Student: The target is a papain-type C1A peptidase domain from a plant of the Pentapetalae, and the binder is an antibody Fv.

The target sequence: MVPKNDEEALLKAAANQPVSVALEGTGRDFQLYSGGVFTGDCGNSLTHAATIVGYGTSEEGLNYWLIKNSWGETWGENGYMRIQRNVETQGGLCGIAMKASYPIA

The starting design: VH: EVKLVESGGGLVKPGGSLKLSCAASGFTLHLRLLSWVRQTADKRLEWVASIITENDLHYSGSVKGRFTISRDIARNILYLQMSSLRSEDTAMYYCARLRFFDERTAYWGQGTLVTVSA VL: DVVVTQTPLSLPVSLGDQASISCRSSQSLVNQNGNDFLEWYLQKPGQSPKLLIYKASNRASGVPDRFSGSGSGTDFTLKISRVEAEDLGVYYCFQTTHRPYTFGGGTKLEIK

Predicted structure:
């Protein structure tokens, strides 16, 4: 388990392997995502599962998580979405840091 | 300046193996849509494989189970390990950084020729 | 697999003509967010392919405005408003909405 509400701990986990997360994926802004780094309004009602497969900083300087969700290859950019990383909200944008885990070998 | 340079092509017998390399410069491989695309003598293009992370690999049906895409981040090299080669695999193999997210172009190398012949 | 069909296979033109190339997909290329992941490439003799258009209608970096892409869903068109000698070669459409990613068969733009 990754410590809850701790994007720094989540970053360290994601640097070593994919990380399972839950997030709020039902909001209007989220469902209207058309590309880029998502920075829109989002709550923390964890309604969807996703996997963090990486992280980085965009050309514009926005920190992001790269996620792959269960909505398949036709969502987002080739099946991927970027969500803003290091927001002031403790649970992260869309609650992404609230319920993170990875299998221990 | 972004550059992609393929190497490792050559003549190989059916059932053989070959490992292609692609040296990248001017960008890092992290979180790019890195791909191999091949072109047969009739000029048809065929996507072969893509990698975004070591846990996120995709293959065309024609090569799945026989080819492995991989990368070395530290050396900035993309690889294609080919095994169980067939005459149908004869092609010019291109390394490409396909367009992804906010990118406004794609980059392709010059290609390396693989010939599979008895 | 998504089949992408280009027409015509060969397009003879005079310099300065308008040219139009069609790309039809066996399945819709509109993703869940309303974007068409349809690209156009030009491969000049002896060179690797170069990206012209992405997401059906956006010009890639450095591409002249005489190139335009249009269409959505299953039908797409590349137009060249005034063909120049540097535009000659083989044009390919390429879809990345559905895996496996697939190319059209190519259209050779050549002098009459």
């Amino acid at each position: 388990m990754v410590p809850k509400n701790d994007e720094e701990a989540l970053l360290k986990a994601a640097a070593n392997q994919p990380v399972s997360v839950a997030l709020e994926g039902t909001g209007r802004d989220f469902q209207l995502y058309s590309g880029g780094v998502f920075t829109g309004d989002c709550g923390n009602s964890l309604t969807h599962a996703a996997t963090i497969v990486g992280y980085g900083t965009s050309e514009e300087g926005l920190n992001y998580w790269l996620i792959k969700n269960s909505w398949g290859e036709t969502w987002g950019e080739n099946g991927y979405m970027r969500i803003q990383r290091n927001v002031e909200t403790q649970g992260g944008l869309c609650g992404i840091a609230m319920k993170a885990s990875y299998p221990i070998a | 300046e972004v550059k992609l340079v393929e190497s490792g092509g050559g003549l190989v017998k059916p059932g053989g193996s070959l490992k292609l390399s692609c040296a990248a410069s001017g960008f890092t491989l992290h979180l790019r849509l890195l791909s191999w695309v091949r072109q047969t003598a009739d000029k048809r293009l065929e996507w072969v494989a893509s990698i975004i992370t070591e846990n996120d690999l995709h293959y065309s049906g024609s090569v799945k189970g026989r080819f492995t895409i991989s990368r070395d981040i530290a050396r900035n090299i993309l690889y294609l390990q080919m095994s169980s080669l067939r005459s149908e695999d004869t092609a010019m193999y291109y390394c490409a950084r396909l367009r992804f997210f906010d990118e406004r172009t794609a980059y392709w190398g010059q290609g390396t020729l693989v010939t599979v012949s008895a | 697999d998504v089949v992408v069909t280009q027409t015509p296979l060969s397009l003879p033109v005079s310099l300065g003509d308008q040219a139009s190339i069609s790309c039809r997909s066996s399945q819709s290329l509109v993703n869940q967010n309303g974007n068409d992941f349809l690209e156009w490439y030009l491969q000049k003799p002896g060179q690797s392919p170069k990206l012209l258009i992405y997401k059906a209608s956006n010009r890639a970096s450095g591409v002249p405005d005489r190139f335009s892409g249009s269409g959505s869903g299953t039908d797409f068109t590349l137009k060249i408003s005034r063909v120049e000698a540097e535009d000659l070669g083989v044009y390919y459409c390429f879809q990345t909405t559905h895996r496996p990613y697939t190319f059209g068969g190519g259209t050779k733009l050549e002098i009459k």

How does it sit?

Tutor: Every structure and outcome here is computed, and none is measured. Numbering runs sequentially along each chain. Binder residues carry HC or LC, for heavy or light chain, and unlabelled ones are the target's.

The heavy chain covers a patch of strands including L66, K68, Y80 and R82, while the light chain meets the loops around Y33 and from W71 to N78. Both reach E77, which forms salt bridges with HC R99 and LC K55.

Student: What happens with LC F37N?

Tutor: It scores far below the starting design, our parent for now. The phenylalanine lies against E77, whereas with asparagine no reliable pose emerges. A small polar group probably cannot replace the ring's broad packing surface.

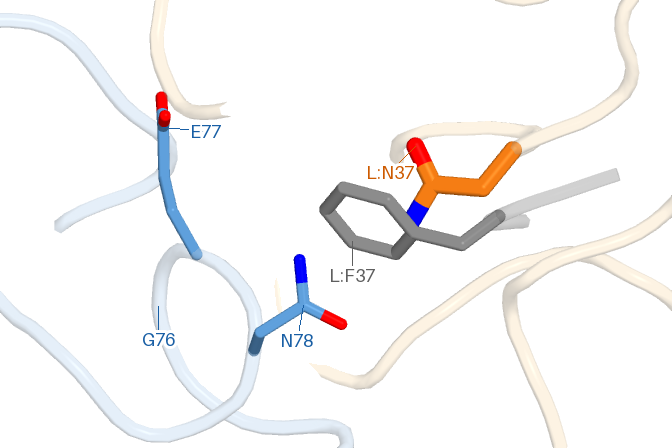
LC F37N near target G76, E77 and N78, with the old side chain gray, the new one orange and the target blue. These views use one predicted model apiece and draw its polar contacts as dashes; the text counts only contacts that most of the models share.

Student: And HC D102L + LC F37L?

Tutor: This candidate falls far below the parent, with no dependable placement. Leucine removes the charge that HC D102 holds near E60, but also its salt bridge to R82, and the ring against E77 goes too. Either swap could be responsible.

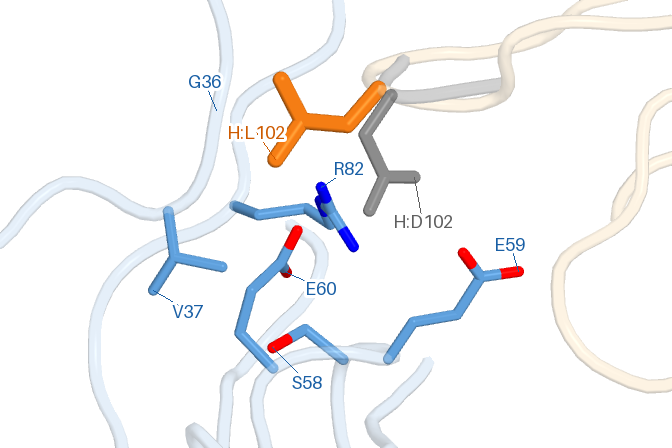
HC D102L with target G36, E60 and R82.

Student: What about HC H58R?

Tutor: It scores above the parent and takes its place. In the second heavy-chain loop, histidine only grazes K68 and Y80. The longer, positive arginine packs on E73, forms a salt bridge with it and hydrogen-bonds to the N78 backbone. That seems to outweigh LC R99 losing its packing and backbone hydrogen bond with E73.

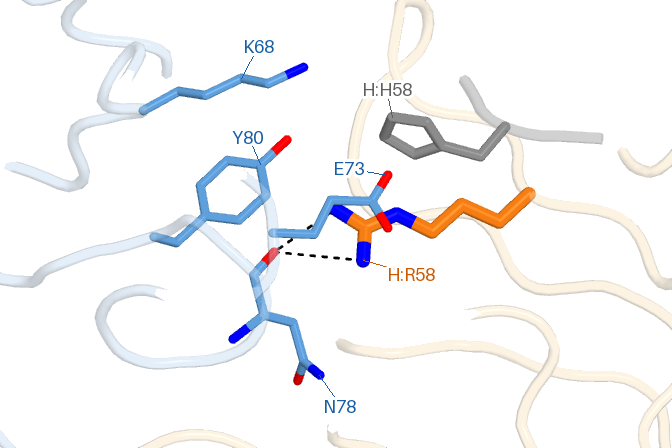
HC H58R with target K68, E73, N78 and Y80.

Student: How does HC F101L do?

Tutor: About level with the parent, which stays. From the third heavy-chain loop, phenylalanine touches G36, L66, E77, Y80, M81 and R82, and its backbone hydrogen-bonds to E77. Leucine keeps only the packing on L66 and E77, while HC D102 gains some on R82. Perhaps that smaller hydrophobic contact is enough.

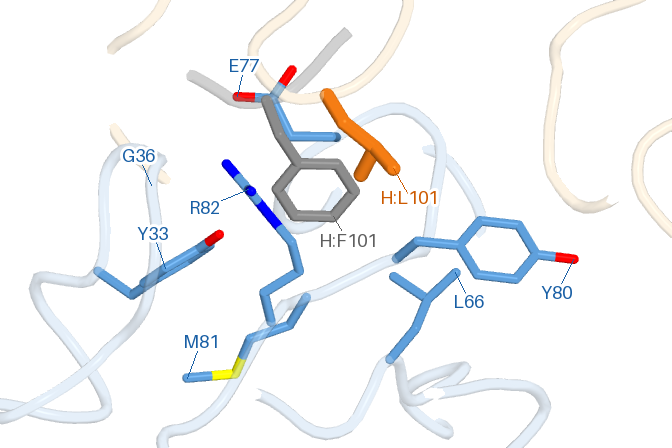
HC F101L among target L66, E77, Y80, M81 and R82.

Student: And HC L31V?

Tutor: That scores below the parent. Leucine in the first heavy-chain loop rests on Y55, Y64 and L66, but valine reaches only L66. Both are hydrophobic, so the difference is probably length.

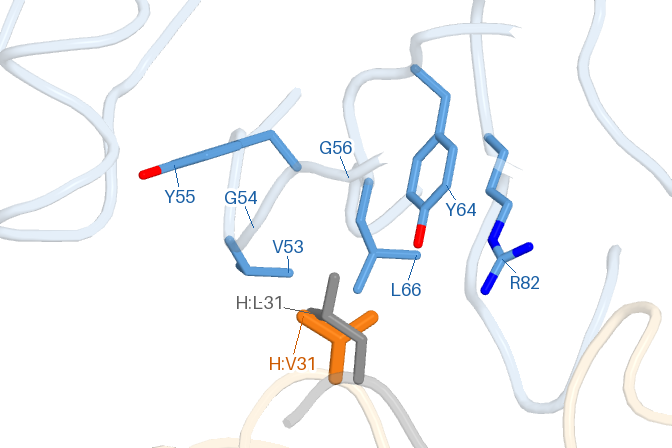
HC L31V with target Y55, Y64 and L66.

Student: What does HC T53M change?

Tutor: It scores roughly even with the parent and is not kept. Methionine packs on V53 and Y80, just as threonine does. Contacts elsewhere shift a little, but the longer side chain finds no new partner.

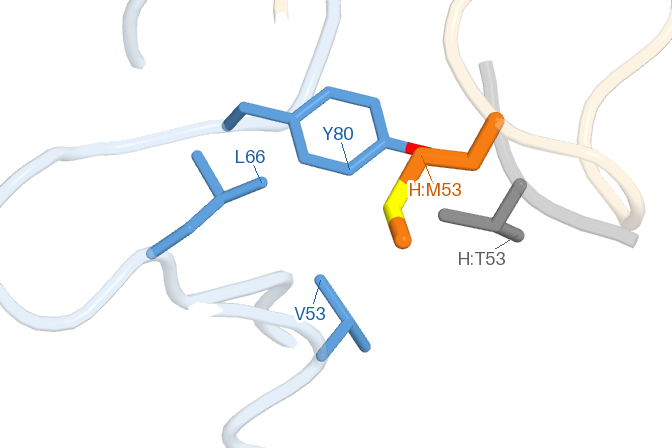
HC T53M with target V53, L66 and Y80.

Student: How about LC N35H + LC F37R?

Tutor: The pair lands far below the parent and yields no trustworthy pose. LC N35 only brushes Y33 and S34, while LC F37 packs on E77. Arginine might seem to suit a glutamate, but E77 already has two positive partners. Losing the ring is a plausible cause, though the histidine may contribute.

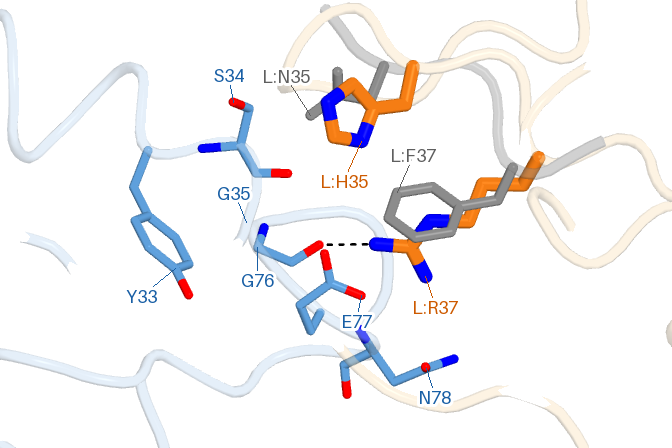
LC N35H + LC F37R with target Y33, S34 and E77.

Student: And HC L33D + LC F37L?

Tutor: Far below the parent, with the pose again uncertain. HC L33 hardly reaches N78, but aspartate there adds a negative charge near an acidic loop. Meanwhile E77 loses its aromatic neighbour, so the blame cannot be divided.

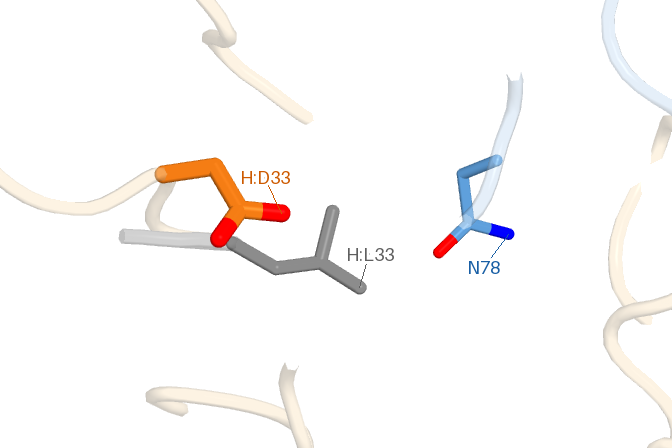
HC L33D near target N78, with the variant laid onto the parent's pose.

Student: What comes of LC N35I + LC Y101F?

Tutor: Together they score above the parent, and both are carried forward. Isoleucine packs on S34, which asparagine only skims, and phenylalanine settles against N78, which tyrosine scarcely meets. Less polar side chains may fit these spots more snugly, but neither swap can claim the gain alone.

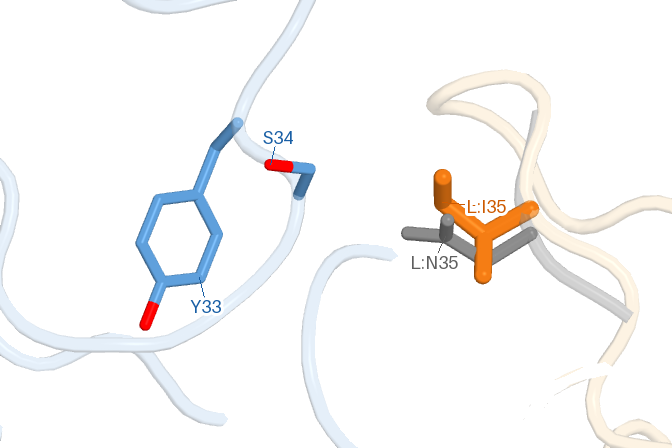
LC N35I with target Y33 and S34.

Student: And HC F100W?

Tutor: This one scores above the parent and becomes the new one. Tryptophan keeps phenylalanine's packing on E77 and Y80 and adds hydrogen bonds to N78 and the E77 backbone. Its larger ring system carries an NH donor, which likely suits a site that is part aromatic and part polar.

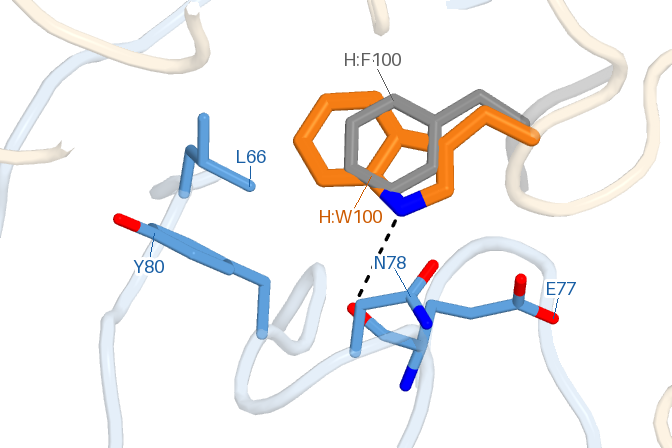
HC F100W with target L66, E77, N78 and Y80.

Student: Where does HC D56H + LC R99H land?

Tutor: Far below the parent. Two salt bridges disappear, HC D56 with K68 and LC R99 with E73. The histidines still touch those residues, but being mostly neutral, they probably cannot replace the charge pairing. HC R58 also loses its packing on E73 and its bond to N78, and now lies near the like-charged K68. The two swaps' effects cannot be separated.

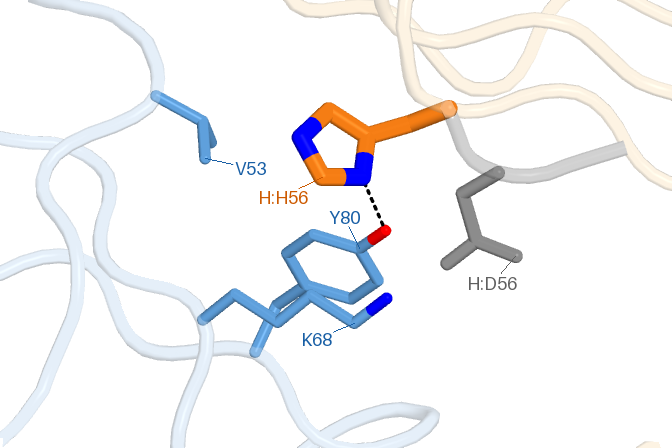
HC D56H with target V53, K68 and Y80.

Student: What about HC R58D?

Tutor: It scores far below the parent. Arginine engages E73 and the N78 backbone, whereas aspartate makes no lasting contact. It is short and shares the charge of E73, which supports the idea that this position needs reach and a positive tip.

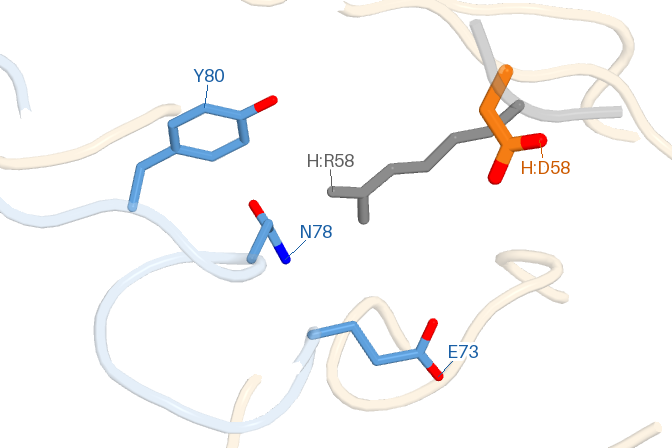
HC R58D with target E73, N78 and Y80.

Student: And LC N33I + LC F101E?

Tutor: The candidate drops far below the parent. LC N33 hydrogen-bonds to the backbones of Q31 and G76 and packs on Y33 and W75. Isoleucine packs more widely but cannot make those bonds. LC F101 only grazes N78 in this parent, as does the glutamate, which brings an unpaired charge. LC Q32 and HC W100 also lose hydrogen bonds, and either swap could be behind the decline.

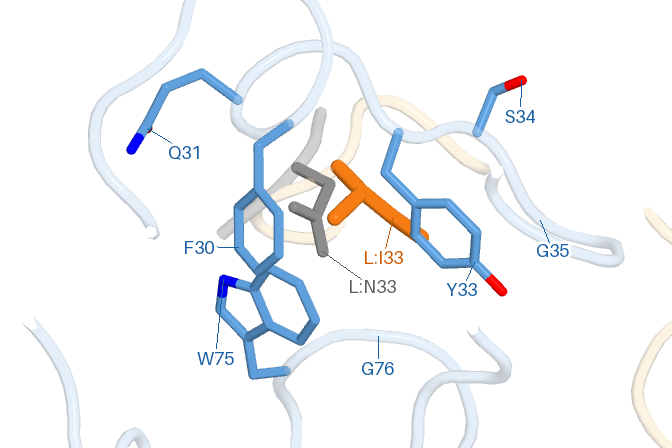
LC N33I with target Q31, Y33, W75 and G76.

Student: How does HC W100T fare?

Tutor: It comes out far below the parent, without a credible pose. Threonine can hydrogen-bond, but is presumably too small to span E77, N78 and Y80 as tryptophan does.

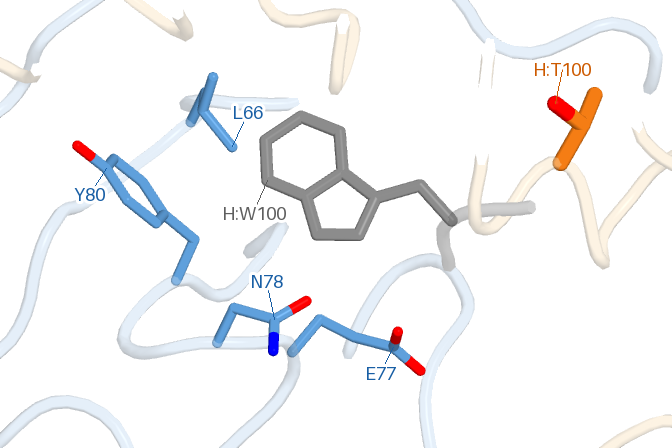
HC W100T near target E77, N78 and Y80, with the variant laid onto the parent's pose.

Student: And HC F101S?

Tutor: That scores far below the parent. Serine hydrogen-bonds to E77 and R82 but gives up the ring's packing on Y33, L66, E77, Y80 and M81. E77 also loses both salt bridges and its contact with LC F37. Since leucine is tolerated, hydrophobic bulk here seems to support the surrounding contacts.

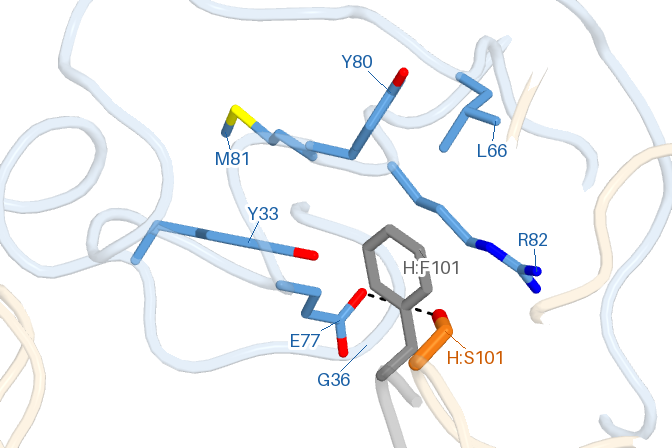
HC F101S among target Y33, L66, E77, Y80, M81 and R82.

Student: What does LC N33S do?

Tutor: It scores below the parent. Serine keeps a hydrogen bond to the G76 backbone and trades the one to Q31 for one to Y33, but loses the packing on Y33 and W75. Asparagine's advantage appears to be that it both bonds and fills the space.

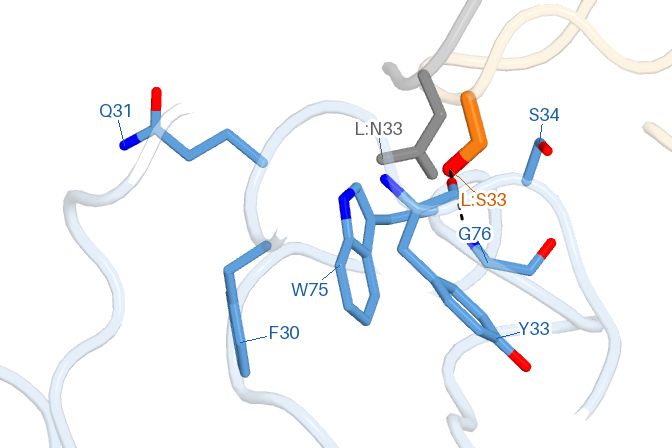
LC N33S with target Q31, Y33, W75 and G76.

Student: And HC F101Y?

Tutor: Far below the parent, with no convincing pose. Tyrosine adds only a hydroxyl to the ring nestled among L66, Y80 and M81. That group may be crowded or buried without a partner, though there are no contacts to confirm it.

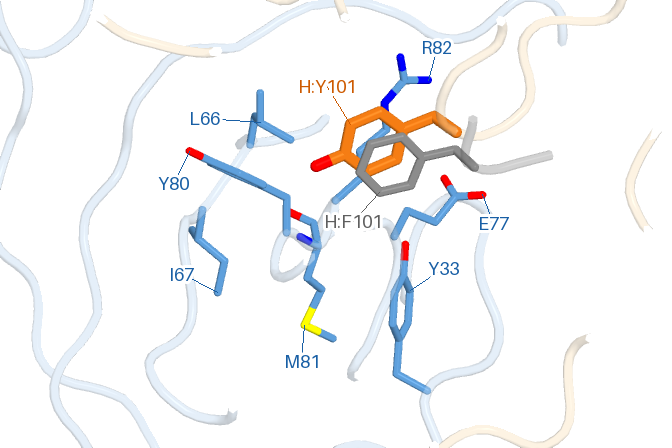
HC F101Y with target L66, E77, Y80, M81 and R82.

Student: Which design comes out best overall?

Tutor: The one carrying HC H58R + HC F100W + LC N35I + LC Y101F. It scores far above the starting design, and its predicted interface is moderately confident.

Its sequence: VH: EVKLVESGGGLVKPGGSLKLSCAASGFTLHLRLLSWVRQTADKRLEWVASIITENDLRYSGSVKGRFTISRDIARNILYLQMSSLRSEDTAMYYCARLRWFDERTAYWGQGTLVTVSA VL: DVVVTQTPLSLPVSLGDQASISCRSSQSLVNQNGIDFLEWYLQKPGQSPKLLIYKASNRASGVPDRFSGSGSGTDFTLKISRVEAEDLGVYYCFQTTHRPFTFGGGTKLEIK

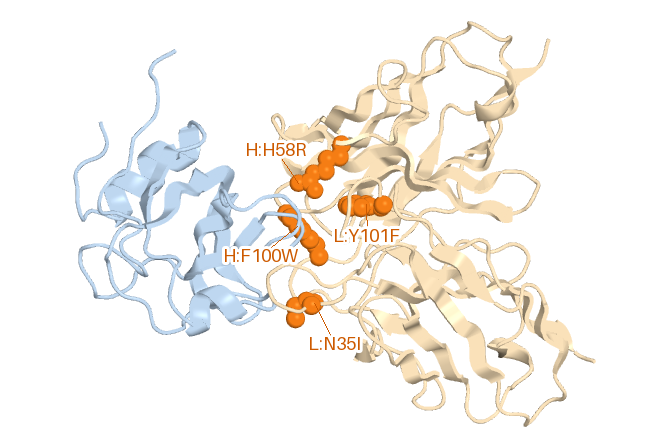
The whole final complex, with the target pale blue, the binder pale orange and side chains that differ from the start as orange spheres.

Student: So what does this target want from a binder?

Tutor: The predictions favor close packing around E77, N78 and Y80. That means a large aromatic at HC 100, best as tryptophan, a hydrophobic phenylalanine or leucine at HC 101, and phenylalanine at LC 37. Every candidate replacing LC F37 lacks a reliable pose, though only asparagine is tried alone.

Around that core, they favor arginine at HC 58 for E73, leucine's reach at HC 31 for Y64 and L66, and asparagine at LC 33 for backbone hydrogen bonds plus packing. Paired swaps suggest, less firmly, using nonpolar residues at LC 35 and LC 101 and keeping the salt bridges of HC D56 to K68, HC D102 to R82 and LC R99 to E73.

They disfavor an acid at HC 58, shorter side chains at HC 31 and LC 33, small polar ones at HC 100 or LC 37, and serine or tyrosine at HC 101.